The target was an HNH endonuclease.

Target sequence: MATNTNKRVATKHIRDGIKSNYSKKDHCEICGTSDSLELHHYHTVSLLLKKYAKENGIPISTDEQVLAMRDDFYKAHWHELVEDTVTLCNGHHVKLHQIYSQEPDLSTASKQRRWVKIQRDRQGGTVEELPTSSGYDMTSLCNLMVEKVSLDRFKV

Starting binder: SEEELEITKILIELFEELIEAIEDSDPDLFYEAQAEVEKDPDLVDRQVKVSEKLGVMGNIEKVNRAKTKKEKIKHLEKILKALRKKV

Computed backbone of the complex, before any changes:
């Protein structure tokens, strides 16, 4: 069986080439807190890359292939990759991903922006309970692995 | 085996990327990788099996429970040290 190493390698090379250009704010653009800030990309980078590669017939299975194409990809989608982002606290970022998934469909970018605007406009109104750090946070893979170990031990 | 070595290398890259995502406060690319792993449950099971064999599941649990970026990175570095010895 082929592993999914190709996909992580492709994403790493894309991220490495653009992360110094991100414009992160010093506050959550919904609630204004300076705590636990994370950058959110309205356009799911891996999906945008796959779509671009497919539409242009470009192979992205190896390090060399990705490195050879990424500058053209950046030129085509610089706005989506670097500019069309928002800085959110962990609580709001997790909630956004609960609504739109860990891998939001590319068609939902406008809905995500609208959701953020609506949340921001509602600040000072009804207090909304934010999710804890569980679920779709940076350690979600660790949570999944721990859960799998517990289930396997129980079955045996 | 050759499969176990390949999975170990995948785990090393994954945890290196997780440290970078935590340091850069840019988790979306990691969430996207997690979503891809979840589409292939056999891959998750193999990653767990290798992690148990190599004795790193305890530190993976500690990353899960850690409250700060510094503590999460500390446990991730211990995982990487153990995995790198097997490559």
């Amino acid at each position: 069986m082929a592993t999914n190493t190709n996909k992580r390698v492709a994403t790493k090379h894309i991220r490495d080439g653009i992360k110094s250009n991100y414009s992160k704010k010093d506050h959550c653009e919904i609630c204004g807190t300076s705590d636990s800030l994370e950058l959110h990309h309205y356009h799911t980078v891996s999906l945008l890359l796959k779509k671009y590669a497919k539409e242009n017939g470009i192979p992205i299975s190896t390090d060399e292939q990705v490195l050879a194409m990424r500058d053209d990809f950046y030129k085509a989608h610089w706005h989506e990759l670097v500019e069309d982002t928002v800085t959110l606290c962990n609580g709001h970022h997790v909630k956004l991903h609960q609504i739109y998934s860990q891998e939001p469909d590319l068609s939902t970018a406008s809905k995500q922006r609208r959701w953020v605007k609506i949340q921001r406009d509602r600040q000072g109104g009804t207090v909304e309970e934010l999710p804890t750090s569980s679920g779709y946070d940076m350690t979600s893979l660790c949570n999944l692995m721990v859960e799998k170990v517990s289930l396997d031990r129980f079955k045996v | 085996s050759e499969e176990e070595l390949e999975i170990t290398k995948i785990l090393i890259e994954l945890f290196e990327e997780l440290i970078e995502a935590i340091e850069d406060s840019d988790p979306d690319l990691f969430y996207e990788a997690q979503a891809e792993v979840e589409k292939d449950p056999d891959l998750v099971d193999r990653q767990v099996k290798v992690s148990e064999k190599l004795g790193v599941m305890g530190n993976i649990e500690k990353v899960n429970r850690a409250k700060t970026k510094k503590e999460k990175i500390k446990h991730l570095e211990k995982i990487l040290k153990a995995l790198r010895k097997k490559v």

All structures and binding outcomes described here were computed, and none was measured.

## Variant 1: Leu29

Changing binder leucine 29 to tyrosine was predicted to be strongly beneficial. The starting design had no reliable placement on the target. Now Tyr29, in helix 2, lay against target Thr11, Arg15, Tyr22, His41 and Val45 and hydrogen-bonded to Tyr22. This partly polar site may suit a side chain offering a polar group as well as packing surface. The variant became the baseline.

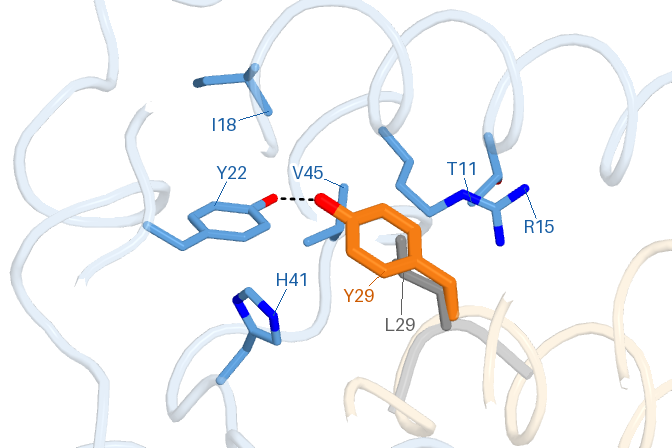
Leucine 29 (gray) to tyrosine (orange), with target Thr11, Arg15, Tyr22, His41 and Val45 in blue. In every panel, a dashed line is a polar contact in that particular model; some don't hold up in repeat predictions, and the text doesn't count them.

## Variant 2: Ala35

Alanine 35 to valine had a large negative predicted effect and was dropped. Alanine had fitted against target Gln102 and Glu103; valine kept only Glu103. Farther off, binder Asp26 lost its contacts with target Leu39 and His41, and binder Asp28 stopped packing against His41. The branched side chain may have shifted the helix.

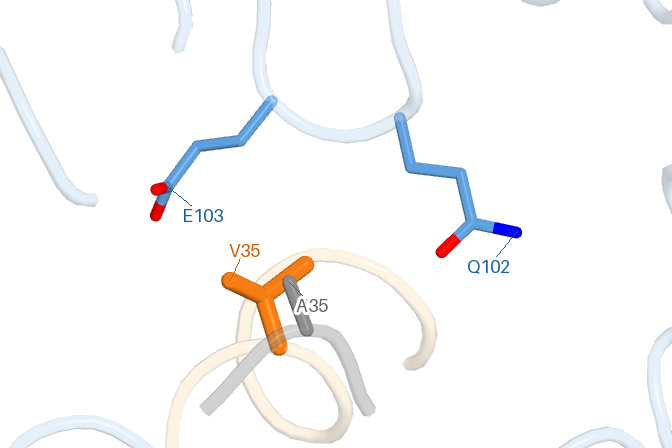
Alanine 35 to valine, beside target Gln102 and Glu103.

## Variant 3: Glu38

Binder glutamate 38 to arginine was predicted to be strongly deleterious and was discarded. Arginine retained the packing against target Leu144 and added hydrogen bonds to Ser140. However, the same binder Asp26 and Asp28 contacts disappeared again, suggesting that the local gain cost a more valuable anchor.

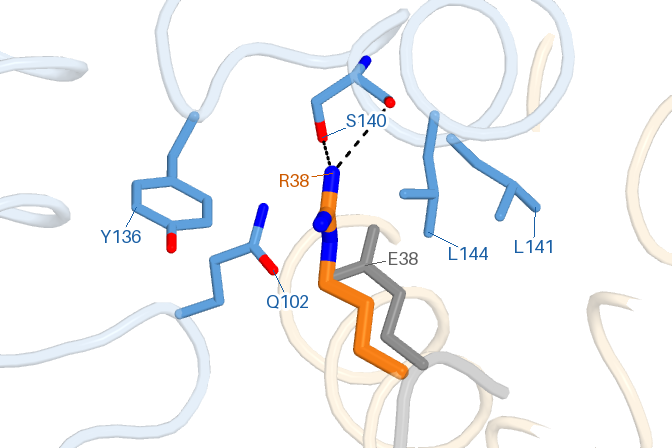
Glutamate 38 to arginine, near target Ser140, Leu141 and Leu144.

## Variant 4: Glu32

For glutamate 32 to tyrosine, the predicted effect was sharply negative, so the baseline stood. Glutamate had touched target Thr44 and Glu103 and hydrogen-bonded to the Ser46 side chain and the backbone of Val45 and Ser46. With tyrosine, the binder could not be placed confidently. A bulky ring probably cannot reproduce the carboxylate's bonding geometry.

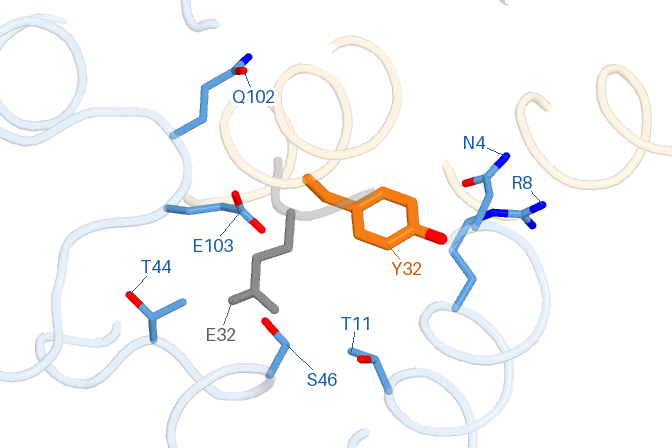
Glutamate 32 to tyrosine, overlaid on the baseline's pose, with target Thr44, Ser46 and Glu103.

## Variant 5: Gln34

Glutamine 34 to leucine was predicted to be neutral and was not kept. Glutamine had packed against and hydrogen-bonded to target Ser140 and Leu141, whereas leucine only grazed Gln102. Some packing elsewhere, against target Glu103, Leu144 and Lys148, also went. The contacts do not explain why these losses cost so little.

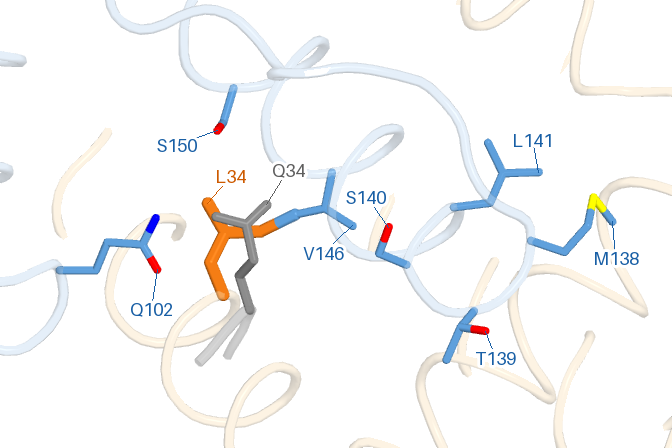
Glutamine 34 to leucine, with target Gln102, Ser140 and Leu141.

## Variant 6: Lys72

The prediction for lysine 72 to tyrosine was strongly deleterious, and the change was dropped. Lysine, in helix 5, had rested on target Thr139; the variant had no dependable binding pose. A flexible, positive side chain may matter here, though that modest contact hardly accounts for so large an effect.

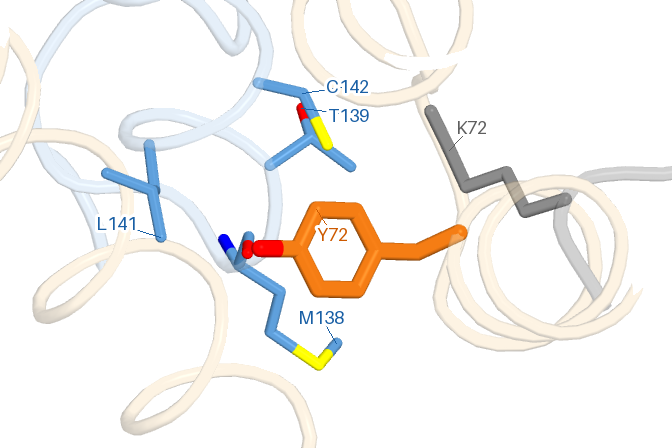
Lysine 72 to tyrosine, overlaid on the baseline's pose, near target Met138 and Thr139.

## Variant 7: Gln47 and Ser51

Glutamine 47 to serine, together with serine 51 to asparagine, had a strongly negative predicted effect. Both original residues, in helix 3, had only brushed target Met145, yet the binder's placement became uncertain. Such light contacts offer no explanation, and neither change can be blamed alone. Neither was retained.

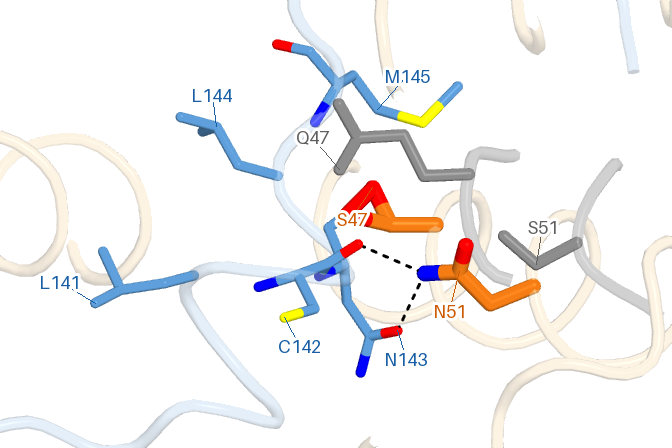
Glutamine 47 to serine and serine 51 to asparagine, near target Leu144 and Met145.

## Variant 8: Gln47

Glutamine 47 to leucine was predicted to be beneficial and entered the baseline. Like glutamine, leucine scarcely reached target Met145. Elsewhere, binder Phe30 and Tyr31 gained packing against target Met138 and binder Gln34 bonded to target Gln102, while binder Ile60 left Met145. The benefit may have come indirectly, through better seating of helix 2.

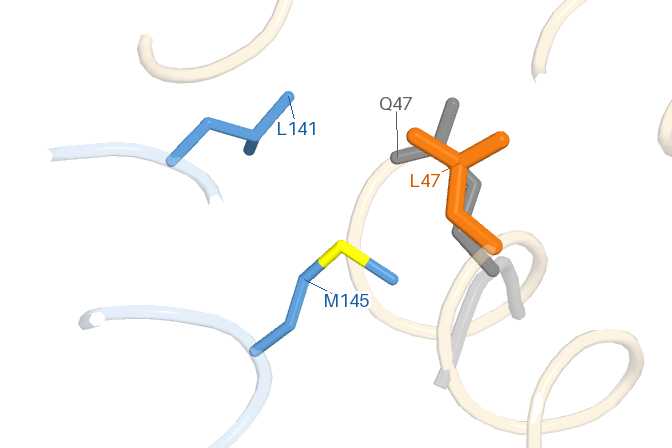
Glutamine 47 to leucine, with target Leu141 and Met145.

## Variant 9: Ala21 and Pro27

Combining alanine 21 to isoleucine with proline 27 to alanine was predicted to be highly deleterious, and both were discarded. Position 21 still skimmed target Met138 and now also Arg15. Position 27 kept target Glu38 and Met138 but lost His93. Despite new contacts elsewhere, binder Asp26 and Asp28 again lost contacts around target His41, a plausible cause that cannot be assigned to either change.

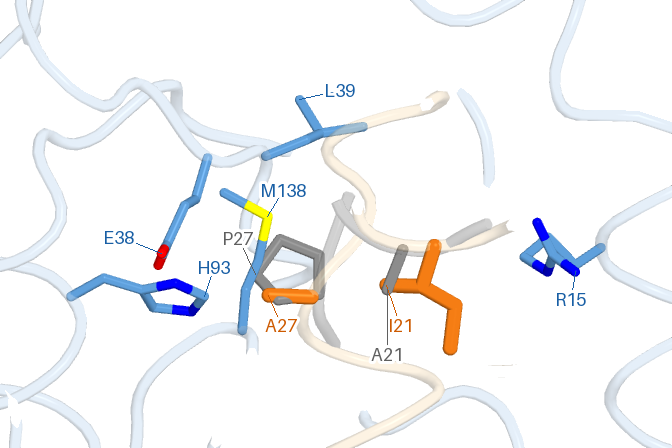
Alanine 21 to isoleucine and proline 27 to alanine, with target Arg15, Glu38, His93 and Met138.

## Variant 10: Leu18

Leucine 18 to aspartate produced a large negative predicted effect and was rejected. Leucine, in helix 1, had packed against target Met138; aspartate made only glancing contact with Arg8, Ser140 and Leu141. Burying a charge beside methionine is costly, which probably outweighed the new packing by binder Leu14 and Phe15.

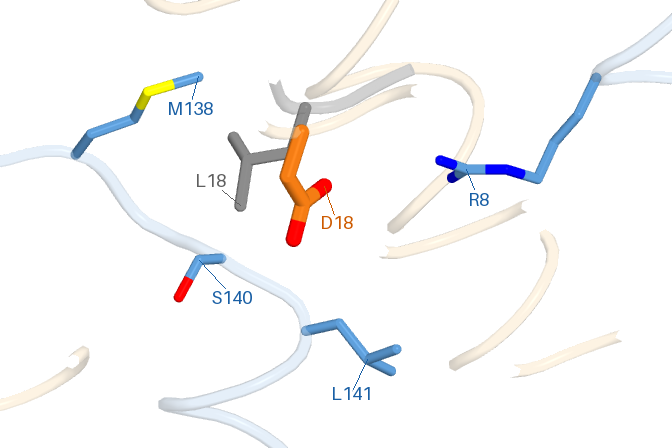
Leucine 18 to aspartate, among target Arg8, Met138, Ser140 and Leu141.

## Variant 11: Tyr29

Tyrosine 29 to glutamate came out neutral in the prediction, so tyrosine stayed. Glutamate gave up target Tyr22, His41 and Val45, but still packed against Thr11 and Arg15 and formed a salt bridge with the latter. The ring was apparently dispensable: charge pairing, which the original leucine could not offer, may have compensated.

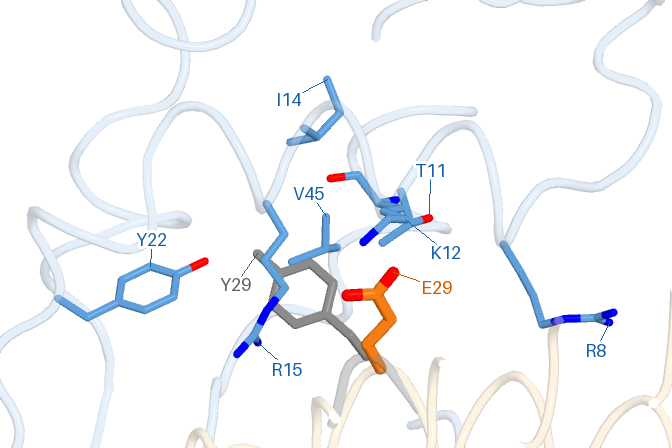
Tyrosine 29 to glutamate, with target Thr11, Arg15, Tyr22 and Val45.

## Variant 12: Gln34 and Glu36

Glutamine 34 to isoleucine plus glutamate 36 to tyrosine was predicted to be neutral, leaving the baseline unchanged. Isoleucine lost glutamine's hydrogen bonds and only lightly met target Ser140 and Leu141. Position 36 traded a salt bridge with target Lys7 for packing against Thr3 and Arg8, and shed a like-charge approach to Glu103. Gains and losses may have cancelled.

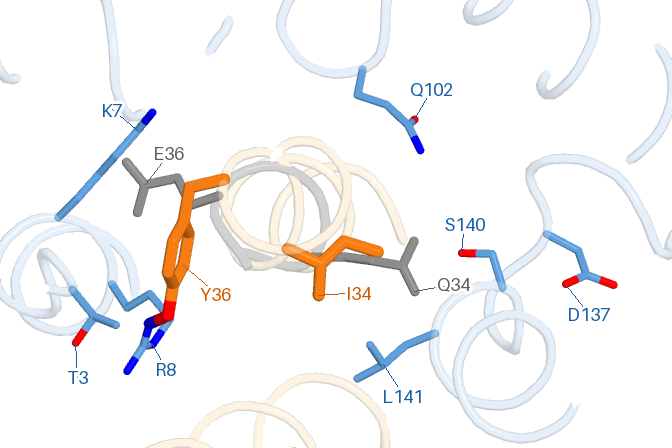
Glutamine 34 to isoleucine and glutamate 36 to tyrosine, with target Thr3, Lys7, Arg8, Ser140 and Leu141.

## Variant 13: Pro27 and Tyr29

Pairing proline 27 to leucine with tyrosine 29 to glutamate had a negative predicted effect, and neither was adopted. Position 27 lost target His93, Glu29 touched only target Arg15, and binder Asp26 lost contacts with target Leu39 and His41. Since the glutamate alone had been neutral, replacing proline was the likelier cause, by itself or in combination.

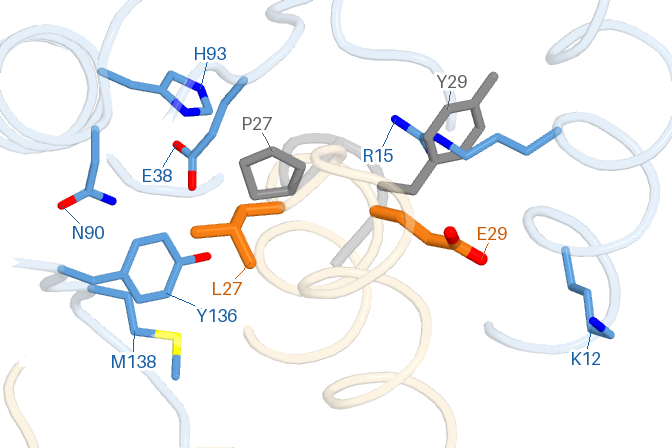
Proline 27 to leucine and tyrosine 29 to glutamate, with target Arg15, Glu38, His93 and Met138.

## Variant 14: Asn64

Asparagine 64 to serine, in helix 4, was predicted to be beneficial and was carried forward. Serine preserved the hydrogen bond to target Asn143 without asparagine's packing against it. A smaller polar group may make that bond more comfortably, although the contacts show no clear gain.

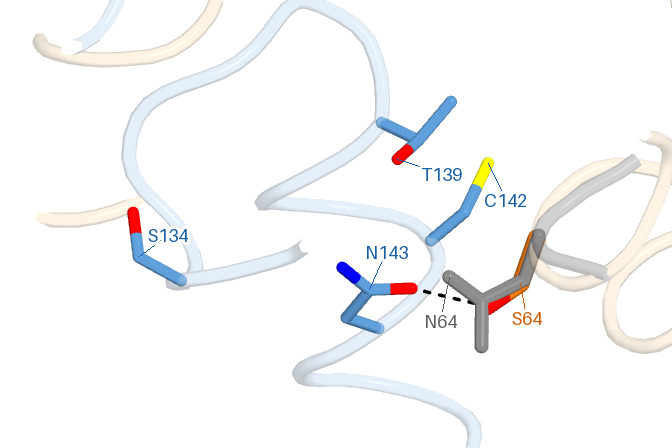
Asparagine 64 to serine, near target Cys142 and Asn143.

## Variant 15: Asp45

Aspartate 45 to glutamine was predicted to be deleterious, so aspartate remained. It had formed a salt bridge from helix 3 to target Lys148, whereas glutamine found no lasting partner on the target. Losing that charge pair was the likely cost.

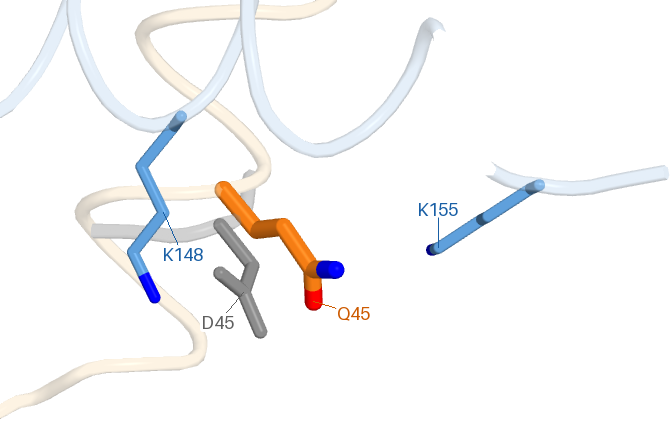
Aspartate 45 to glutamine, with target Lys148 and Lys155.

## Variant 16: Glu20 and Lys72

Glutamate 20 to isoleucine with lysine 72 to arginine had a positive predicted effect, and both joined the baseline. Glutamate had paired with target Arg15 but sat near the like-charged Asp16. Isoleucine packed against Arg15 instead, while binder Glu17 took over the salt bridge. Arg72 rested on target Thr139 as lysine had. Relief of repulsion is plausible, but neither change was tested alone.

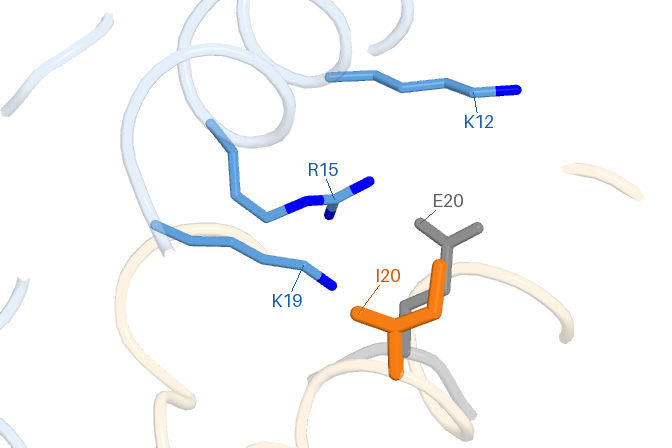
Glutamate 20 to isoleucine, with target Lys12, Arg15 and Lys19.

## What the predictions favor

Variant 16 was the best design overall, with predicted binding far better than at the start. It carried the new residues Ile20, Tyr29, Leu47, Ser64 and Arg72.

Final binder: SEEELEITKILIELFEELIIAIEDSDPDYFYEAQAEVEKDPDLVDRLVKVSEKLGVMGNIEKVSRAKTKKERIKHLEKILKALRKKV

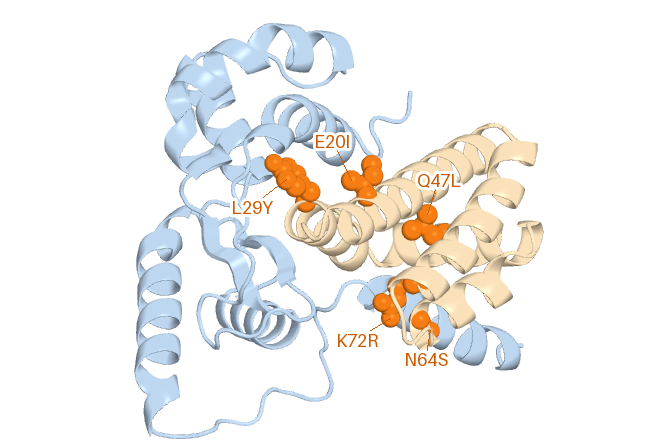
The final complex, with the target pale blue, the binder pale orange and side chains that differ from the start as orange spheres.

The predictions favor an interface centred on binder helix 2 and the preceding loop. Asp26, Pro27 and Asp28 met the target's histidine-rich patch of His40, His41, His93 and His97, and losses there accompanied several deleterious changes. Binder position 29 suits tyrosine or glutamate, able to make a polar contact with target Tyr22 or Arg15. Position 32 favors a carboxylate facing target Val45 and Ser46, and position 35 a small residue. Position 34 was more forgiving.

Around this core, the predictions favor a hydrophobic residue at 18 against target Met138, an acid at 45 opposite target Lys148, leucine at 47 and serine at 64. Isoleucine at 20 and arginine at 72 are supported as a pair. They disfavor aspartate at 18, tyrosine at 32 or 72, arginine at 38 and probably the replacement of Pro27. New contacts elsewhere did not rescue variants that loosened the modelled hold around target His41.